The target is the intermembrane phospholipid transport system binding protein MlaB, from Gammaproteobacteria.

Target sequence: MSESLSWMQTGDTLALSGELDQDVLLPLWEMREEAVKGVTCIDLSRVSRVDTGGLALLLHLIDLAKKQGNNVTLQGVNDKVYTLAKLYNLPADVLPR

Starting nanobody, numbered sequentially along the chain: QVQLVESGGGMVQPGGSLRLSCAASGFSLSNSLSSWVRRAPGKGPEWVSTISGSGGIINYADSVKGRFTISRDNAKNTLYLQMNSLKPEDTALYYCAAYAFENMREHWGQGTQVTVSS

Co-folded model of the target and the binder:
């Protein structure tokens, strides 16, 4: 069973929890503009699994925040997320290492 | 009826140039995360370049930086890859791939062959 995706903004950080995969992304997609308002950091430390759809949505959120005038970096990136992100050639300035 | 169709591949000498096109139908590339992916003989896929829906995020693999340029024409719903200073190592089947947020699905074309040899 896929765990539901949830999110919470605390200050300028958007914290994601659960799974970032294609079966559970739609609620975040629908709320995407509100979810990233004022956000400069997306915290993935409570994300248990990411697939290609989840990574694609993360990049979209970063792009959307940039359009709103904010640069976003990721934190809490585990090895699986890091490996997937490097495969897709994510910009180095959004990957904390 | 989602479809991605690549074109523009061919044979070229080292140092030459090619431009690949990928025409999308059934979804909008402006609401997608789009990539060019290549597969050299006997190797796994390599994500060559990626462009976001707004064009605000553009990335390249280190092996092609400075030589390849990704772009998109939203009016034609078409993704492009300009490949300059081609090397034999660039020989591969080049795929267009897009994650379409309209249906939350990844789509792939059938690929176009690029061969760089003397």
């Amino acid at each position: 069973m896929s765990e539901s995706l949830s999110w919470m903004q605390t200050g300028d950080t958007l914290a994601l929890s659960g799974e970032l995969d294609q079966d559970v992304l739609l609620p975040l997609w629908e709320m995407r503009e509100e979810a990233v308002k004022g956000v400069t950091c997306i915290d993935l430390s409570r994300v248990s699994r990411v697939d290609t759809g989840g990574l694609a949505l993360l990049l979209h959120l970063i792009d959307l925040a940039k359009k709103q005038g904010n640069n976003v970096t990721l934190q809490g990136v585990n090895d699986k997320v890091y490996t997937l992100a490097k495969l897709y050639n994510l910009p180095a300035d959004v990957l904390p290492r | 009826q989602v479809q991605l169709v690549e074109s523009g591949g061919g044979m070229v000498q080292p140092g030459g140039s090619l431009r690949l096109s990928c025409a999308a139908s059934g979804f909008s590339l402006s609401n997608s995360l789009s990539s060019w992916v290549r597969r050299a003989p006997g190797k796994g896929p390599e994500w060559v370049s990626t462009i976001s829906g707004s064009g605000g995020i553009i990335n390249y693999a280190d092996s092609v930086k400075g030589r390849f340029t990704i772009s998109r024409d939203n009016a034609k719903n078409t993704l492009y890859l300009q490949m300059n200073s081609l090397k034999p190592e660039d020989t591969a089947l080049y795929y267009c791939a897009a994650y379409a947020f309209e249906n939350m699905r990844e789509h792939w074309g059938q690929g176009t062959q690029v061969t760089v040899s003397s």

All structures and binding effects described here are inferred by computation, not observed in experiments.

## Round 1: I57H

The first mutation, I57H, puts histidine in place of an isoleucine in the binder's CDR2 loop, and the predicted effect is negative. Histidine is the more polar side chain, but neither version can be placed reliably on the target, so there are no contacts to explain the result. The starting design remains the running best.

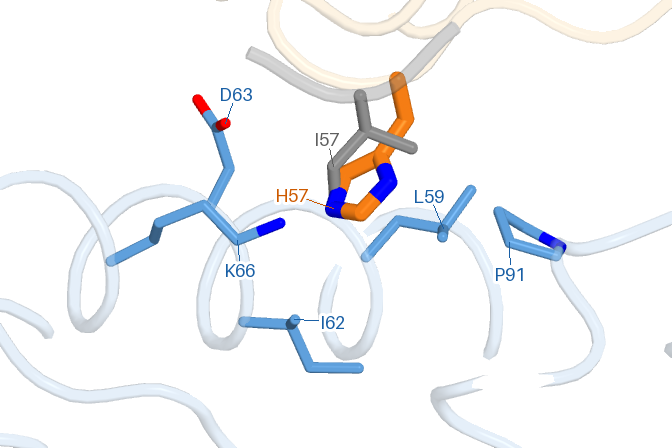
I57H near target L59, I62, D63, K66 and P91, with the old side chain in gray, the new one in orange and target residues in blue. Only one of the repeated predictions is pictured each time, with dashes for its possible hydrogen bonds; the text goes by what most predictions agree on, which may be fewer bonds.

## Round 2: S35W

S35W, in CDR1, has a positive predicted effect. With serine, the binder has no well-defined position on the target. With tryptophan it settles into one, and the new ring rests against target Y88. The longer side chain plausibly reaches a surface that serine cannot. S35W enters the running best.

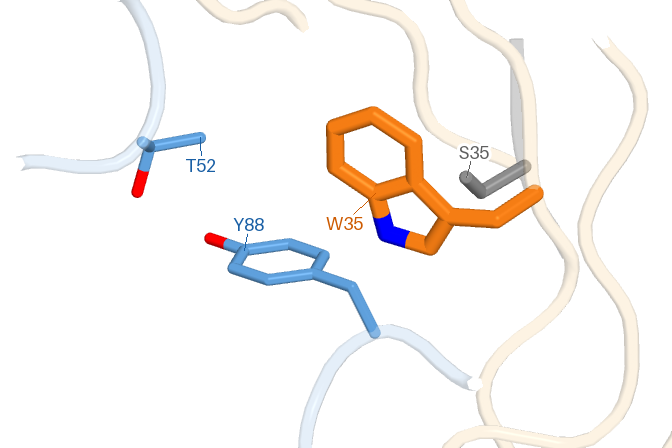
S35W beside target T52 and Y88.

## Round 3: W35M+T50K+N59L

Combining one CDR1 and two CDR2 mutations, W35M+T50K+N59L gives a negative predicted effect. In the running best, binder W35 lies against target Y88, and binder T50 hydrogen-bonds to that tyrosine's backbone. Binder N59 bonds to the backbone of target N89 and also touches P91. With all three replaced, the model no longer finds a dependable arrangement. They share one patch, and none can be singled out as the cause.

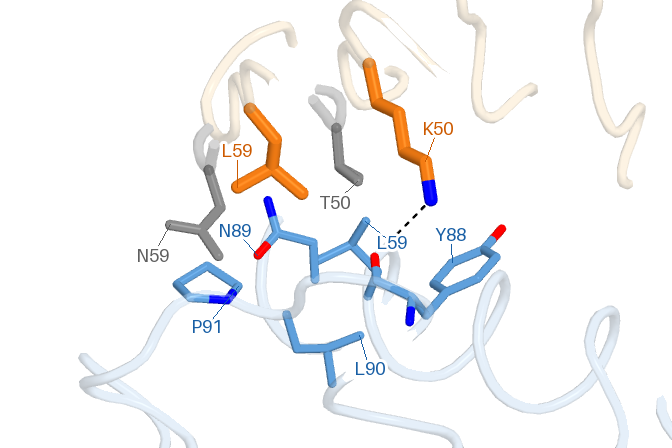
T50K and N59L with target L59, Y88, N89, L90 and P91.

## Round 4: W35Q

For W35Q, the predicted effect is roughly neutral. Tryptophan sits firmly against target Y88, whereas glutamine only grazes it. Since the design tolerates that loss, aromatic packing is probably not the whole reason tryptophan improves on serine, and a longer polar side chain may serve too. The running best keeps W35.

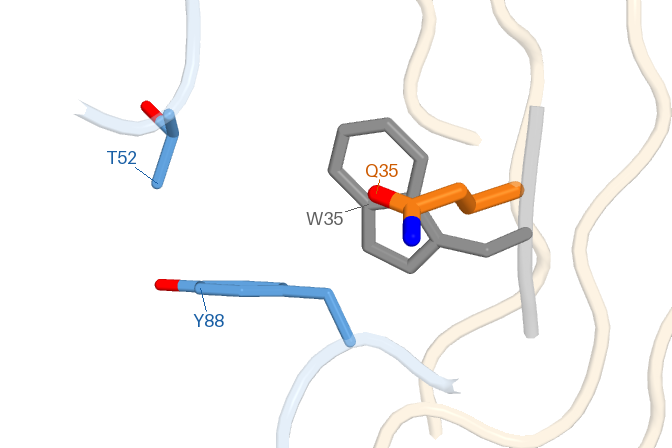
W35Q next to target T52 and Y88.

## Round 5: T50N

The predicted effect of T50N, in CDR2, is negative. Threonine hydrogen-bonds to the backbone of target Y88, while with asparagine the binder's placement becomes uncertain. Asparagine can form hydrogen bonds too, but its polar group sits farther out, so the site may depend on threonine's particular reach and shape.

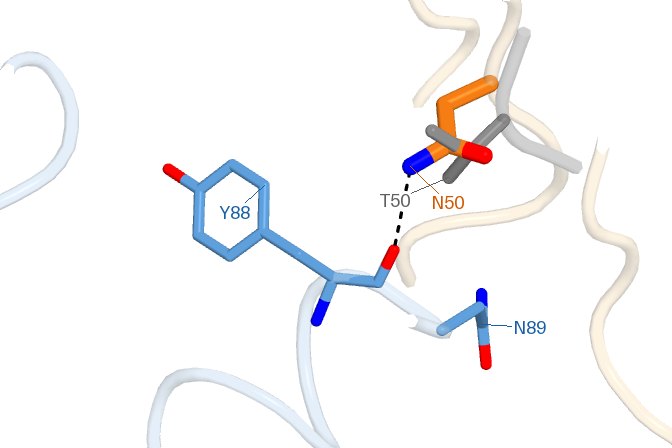
T50N with target Y88 and N89.

## Round 6: S54E

S54E adds a negative charge to CDR2, with an essentially neutral predicted effect. Serine hydrogen-bonds to target D63 through both backbone and side chain. Glutamate keeps the backbone bond and trades the other for a salt bridge with target K67. Binder G55 and G56 gain backbone bonds to D63, while framework residue W47 loses its own to target N89. The gains and losses appear to cancel, and the running best is unchanged.

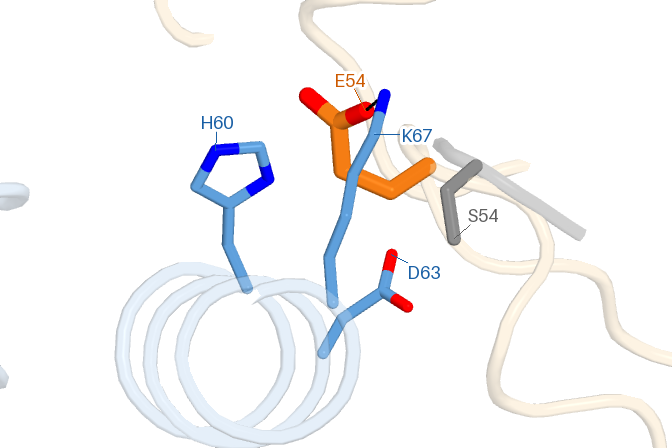
S54E among target H60, D63 and K67.

## Round 7: S52N

Nearby in CDR2, S52N also comes out about neutral in the prediction. Serine's hydroxyl hydrogen-bonds to target D63, which asparagine hardly touches, and binder S54 and I57 lose contacts with D63 as well. New packing elsewhere may compensate: binder W35 and E106 meet target T52, and binder Y99 meets target Q22. Serine stays.

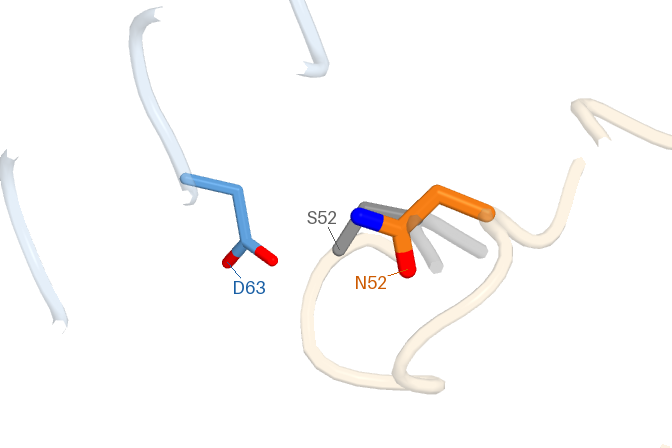
S52N beside target D63.

## Round 8: Y99K

In CDR3, Y99K has a strongly negative predicted effect. The tyrosine lies over target G53 and A56, where very small residues leave a helix surface open to a flat ring. With lysine, no reliable complex emerges. A flexible, charged chain is probably a poor substitute for the broad face of the ring.

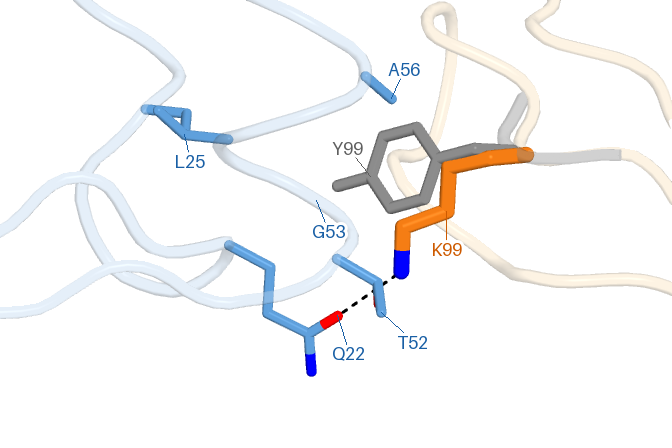
Y99K with target Q22, L25, T52, G53 and A56.

## Round 9: F101V

F101V shrinks another CDR3 side chain, and the predicted effect is negative. Phenylalanine nestles among target W29, A56, L57 and H60, a largely hydrophobic group. The valine variant cannot be docked with confidence. Although valine is also hydrophobic, it branches close to the backbone and may be too short to fill this site.

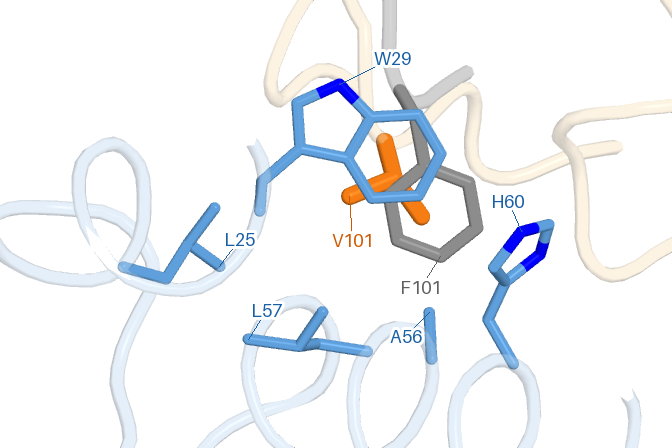
F101V among target L25, W29, A56, L57 and H60.

## Round 10: F101L

At the same position, F101L yields a positive predicted effect. Leucine keeps the contacts with target W29, A56, L57 and H60, so the site does not appear to need a ring. Binder Y99 also gains a hydrogen bond to target Q22 and packing against T52, while binder S54 takes over from I57 in packing against target D63. Leucine may fill the site while letting its neighbors settle better. The running best now carries S35W+F101L.

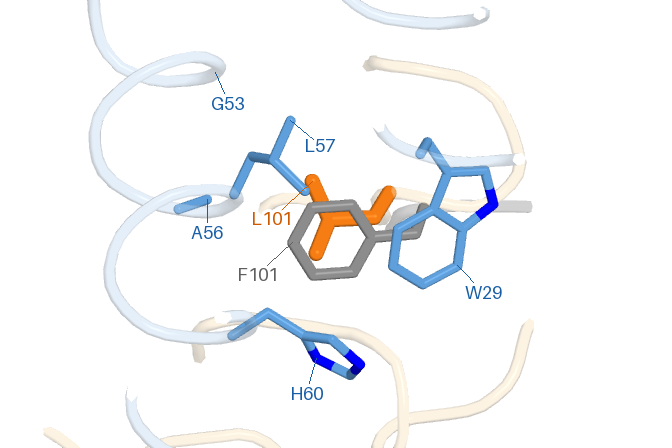
F101L among target W29, G53, A56, L57 and H60.

## Round 11: I57A

Trimming a CDR2 side chain with I57A produces a negative predicted effect. Isoleucine covers a hydrophobic patch formed by target L59, P91 and V94, while alanine manages only a glancing contact with P91. The likely cost is the nonpolar surface left uncovered.

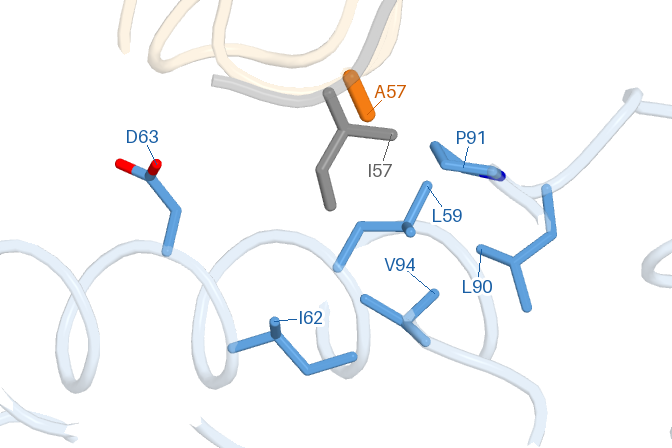
I57A facing target L59, I62, L90, P91 and V94.

## Round 12: I57D

With I57D, the predicted effect is again negative. Of isoleucine's partners, aspartate retains only target V94, and it brings a negative charge close to target D63. The hydrogen bond from binder Y99 to target Q22 also disappears. Charge repulsion probably compounds the lost hydrophobic packing, and the running best keeps I57.

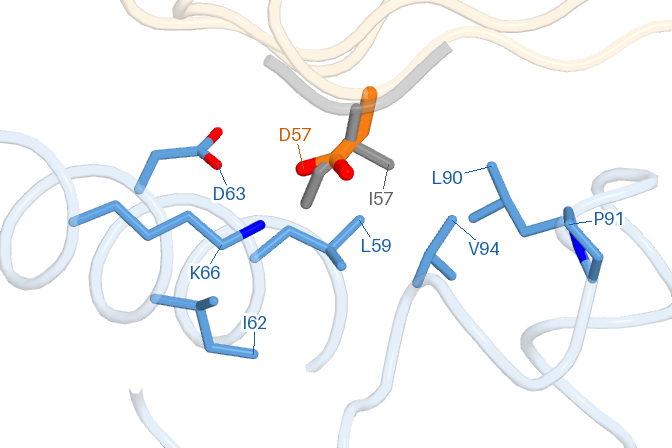
I57D near target L59, D63, P91 and V94.

## Round 13: G56S

G56S, in CDR2, has a roughly neutral predicted effect. Glycine only brushes target D63 and K66, whereas serine hydrogen-bonds to D63. An added bond need not pay off, perhaps because both partners must give up bonds to water to form it. The running best stays as it is.

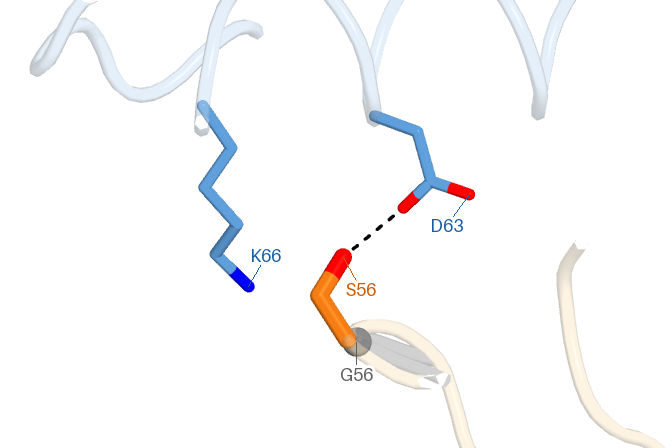
G56S with target D63 and K66.

## Round 14: S54E+G56S+N103Q

S54E+G56S+N103Q joins two earlier CDR2 mutations to one in CDR3, and the predicted effect is positive. Binder E54 loses serine's side-chain bond to target D63, keeps the backbone bond and leans against target K67. Binder S56 bonds to D63 through both backbone and side chain and touches target K66. The binder's G53 adds a backbone bond to D63.

Position 103 has no lasting target contact before or after. The richer network around D63 is a plausible explanation, but S54E and G56S are each about neutral in their own rounds, and N103Q is not tested alone. Credit goes to the combination, and all three join the running best.

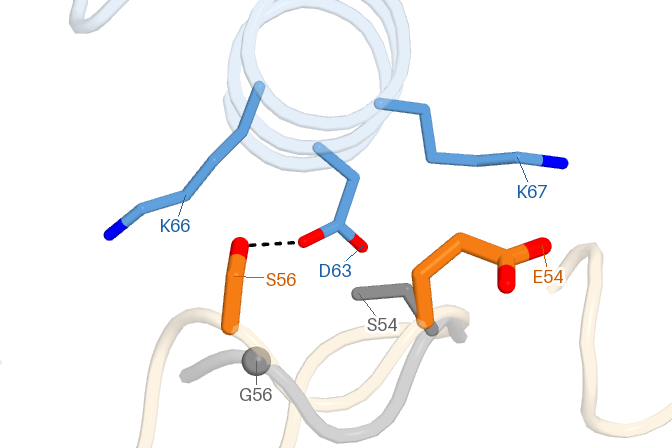
S54E and G56S beside target D63, K66 and K67.

## Round 15: L101F

Restoring phenylalanine with L101F has a negative predicted effect. Both residues contact target W29, A56, L57 and H60. Binder M104 picks up target L26, but binder Y99 loses its hydrogen bond to target Q22 and its packing against T52. This mirrors round 10 and supports the idea that leucine's advantage lies in accommodating Y99.

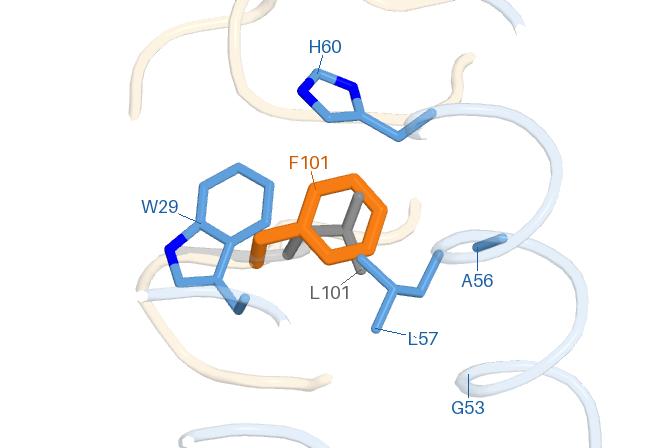
L101F with target W29, G53, A56, L57 and H60.

## Round 16: S52F

The predicted effect of S52F is strongly negative. Phenylalanine finds packing against target L59 and H60 but gives up serine's hydrogen bond to D63. Binder G53 and E54 lose their backbone bonds to D63 too, and a backbone bond to target N89 shifts from binder W47 to Y60. Since asparagine is tolerated here in round 7, the likelier problem is a bulky ring displacing the loop, more than the missing hydroxyl.

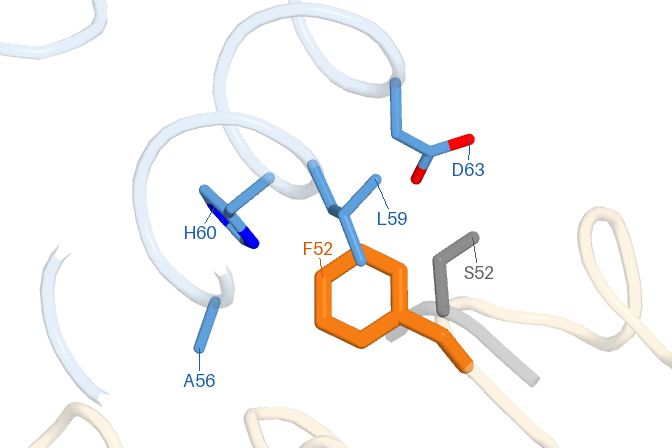
S52F among target A56, L59, H60 and D63.

## Round 17: I58Y

I58Y, in CDR2, brings a positive predicted effect. Its own contacts do not explain why, as both side chains merely skim target P91. Elsewhere, binder L33 gains packing against target L55 and binder W35 against target T52, while binder S56 loses its backbone bond to target D63 and its contact with K66. The benefit may come indirectly, from a shift in how the binder sits. I58Y is carried forward.

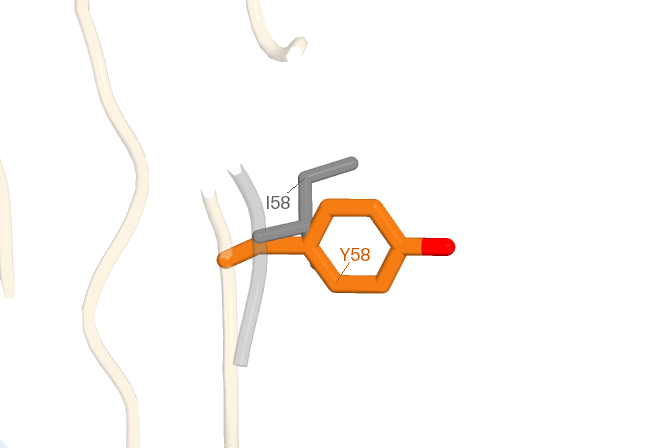
I58Y, with no target residue close enough to be drawn.

## Round 18: L101P

L101P places proline in CDR3, with a strongly negative predicted effect. Proline still meets target W29 and A56 but no longer reaches L57 or H60. Binder L33 loses target L55 and A56, and binder W35 loses target T52. New contacts from binder E102 to target W29 and from binder E106 to target Y88 do not make up for this. Proline probably both underfills the site and constrains the loop, and leucine stays.

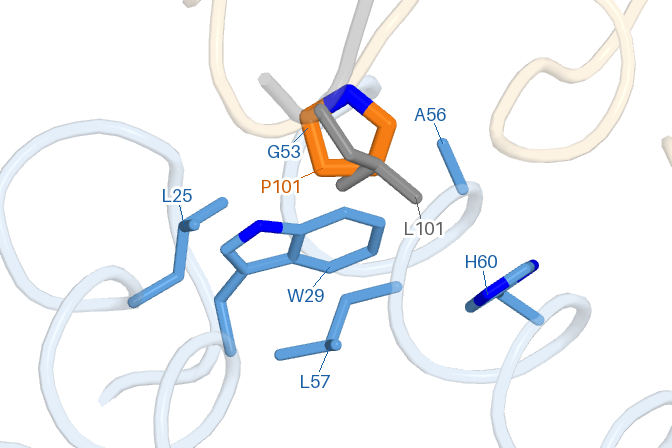
L101P near target W29, A56, L57 and H60.

## The resulting design

The overall best is the design from round 17, carrying S35W+S54E+G56S+I58Y+F101L+N103Q. It is predicted to be far better than the start, and its interface is modelled with confidence.

Final sequence: QVQLVESGGGMVQPGGSLRLSCAASGFSLSNSLSWWVRRAPGKGPEWVSTISGEGSIYNYADSVKGRFTISRDNAKNTLYLQMNSLKPEDTALYYCAAYALEQMREHWGQGTQVTVSS

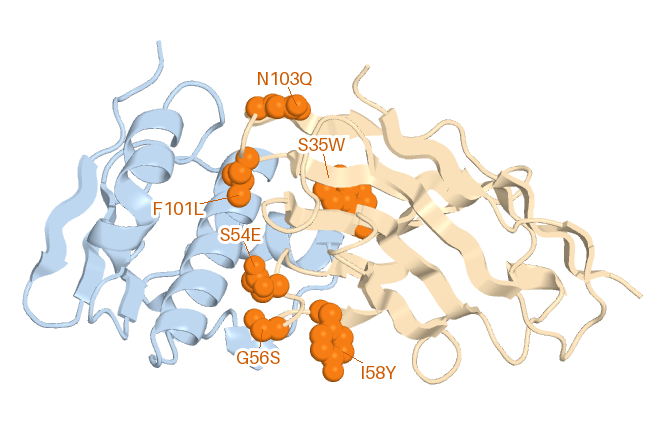
The final complex, with the target in pale blue, the binder in pale orange and the side chains that differ from the start as orange spheres.

## What MlaB wants from a binder

In CDR3, the predictions favor well-fitted hydrophobic shapes. Binder Y99 covers target G53 and A56 and bonds to Q22, and lysine is a poor replacement. At binder position 101, leucine suits the site formed by target W29, A56, L57 and H60 better than the larger phenylalanine or the shorter valine and proline.

Around target D63, they favor hydrogen-bond donors from CDR2, supplied by binder S52, S56 and the backbone of G53 and E54. In the final model, E54 also forms a salt bridge with target K67, though E54 and S56 show a benefit only in combination with Q103. Binder position 57 does best with isoleucine against the target's nonpolar L59, I62 and P91. Tyrosine is preferred to isoleucine at 58, apparently for indirect reasons.

Along target Y88 to P91, the favored design keeps binder T50 and N59, which hydrogen-bond to the target backbone, with framework W47 alongside. Binder position 35 benefits from tryptophan over serine, although glutamine does about as well.

The predictions argue most strongly against a bulky ring at binder position 52, lysine at 99 and proline at 101. They also disfavor asparagine at 50 and a small, polar or acidic side chain at 57.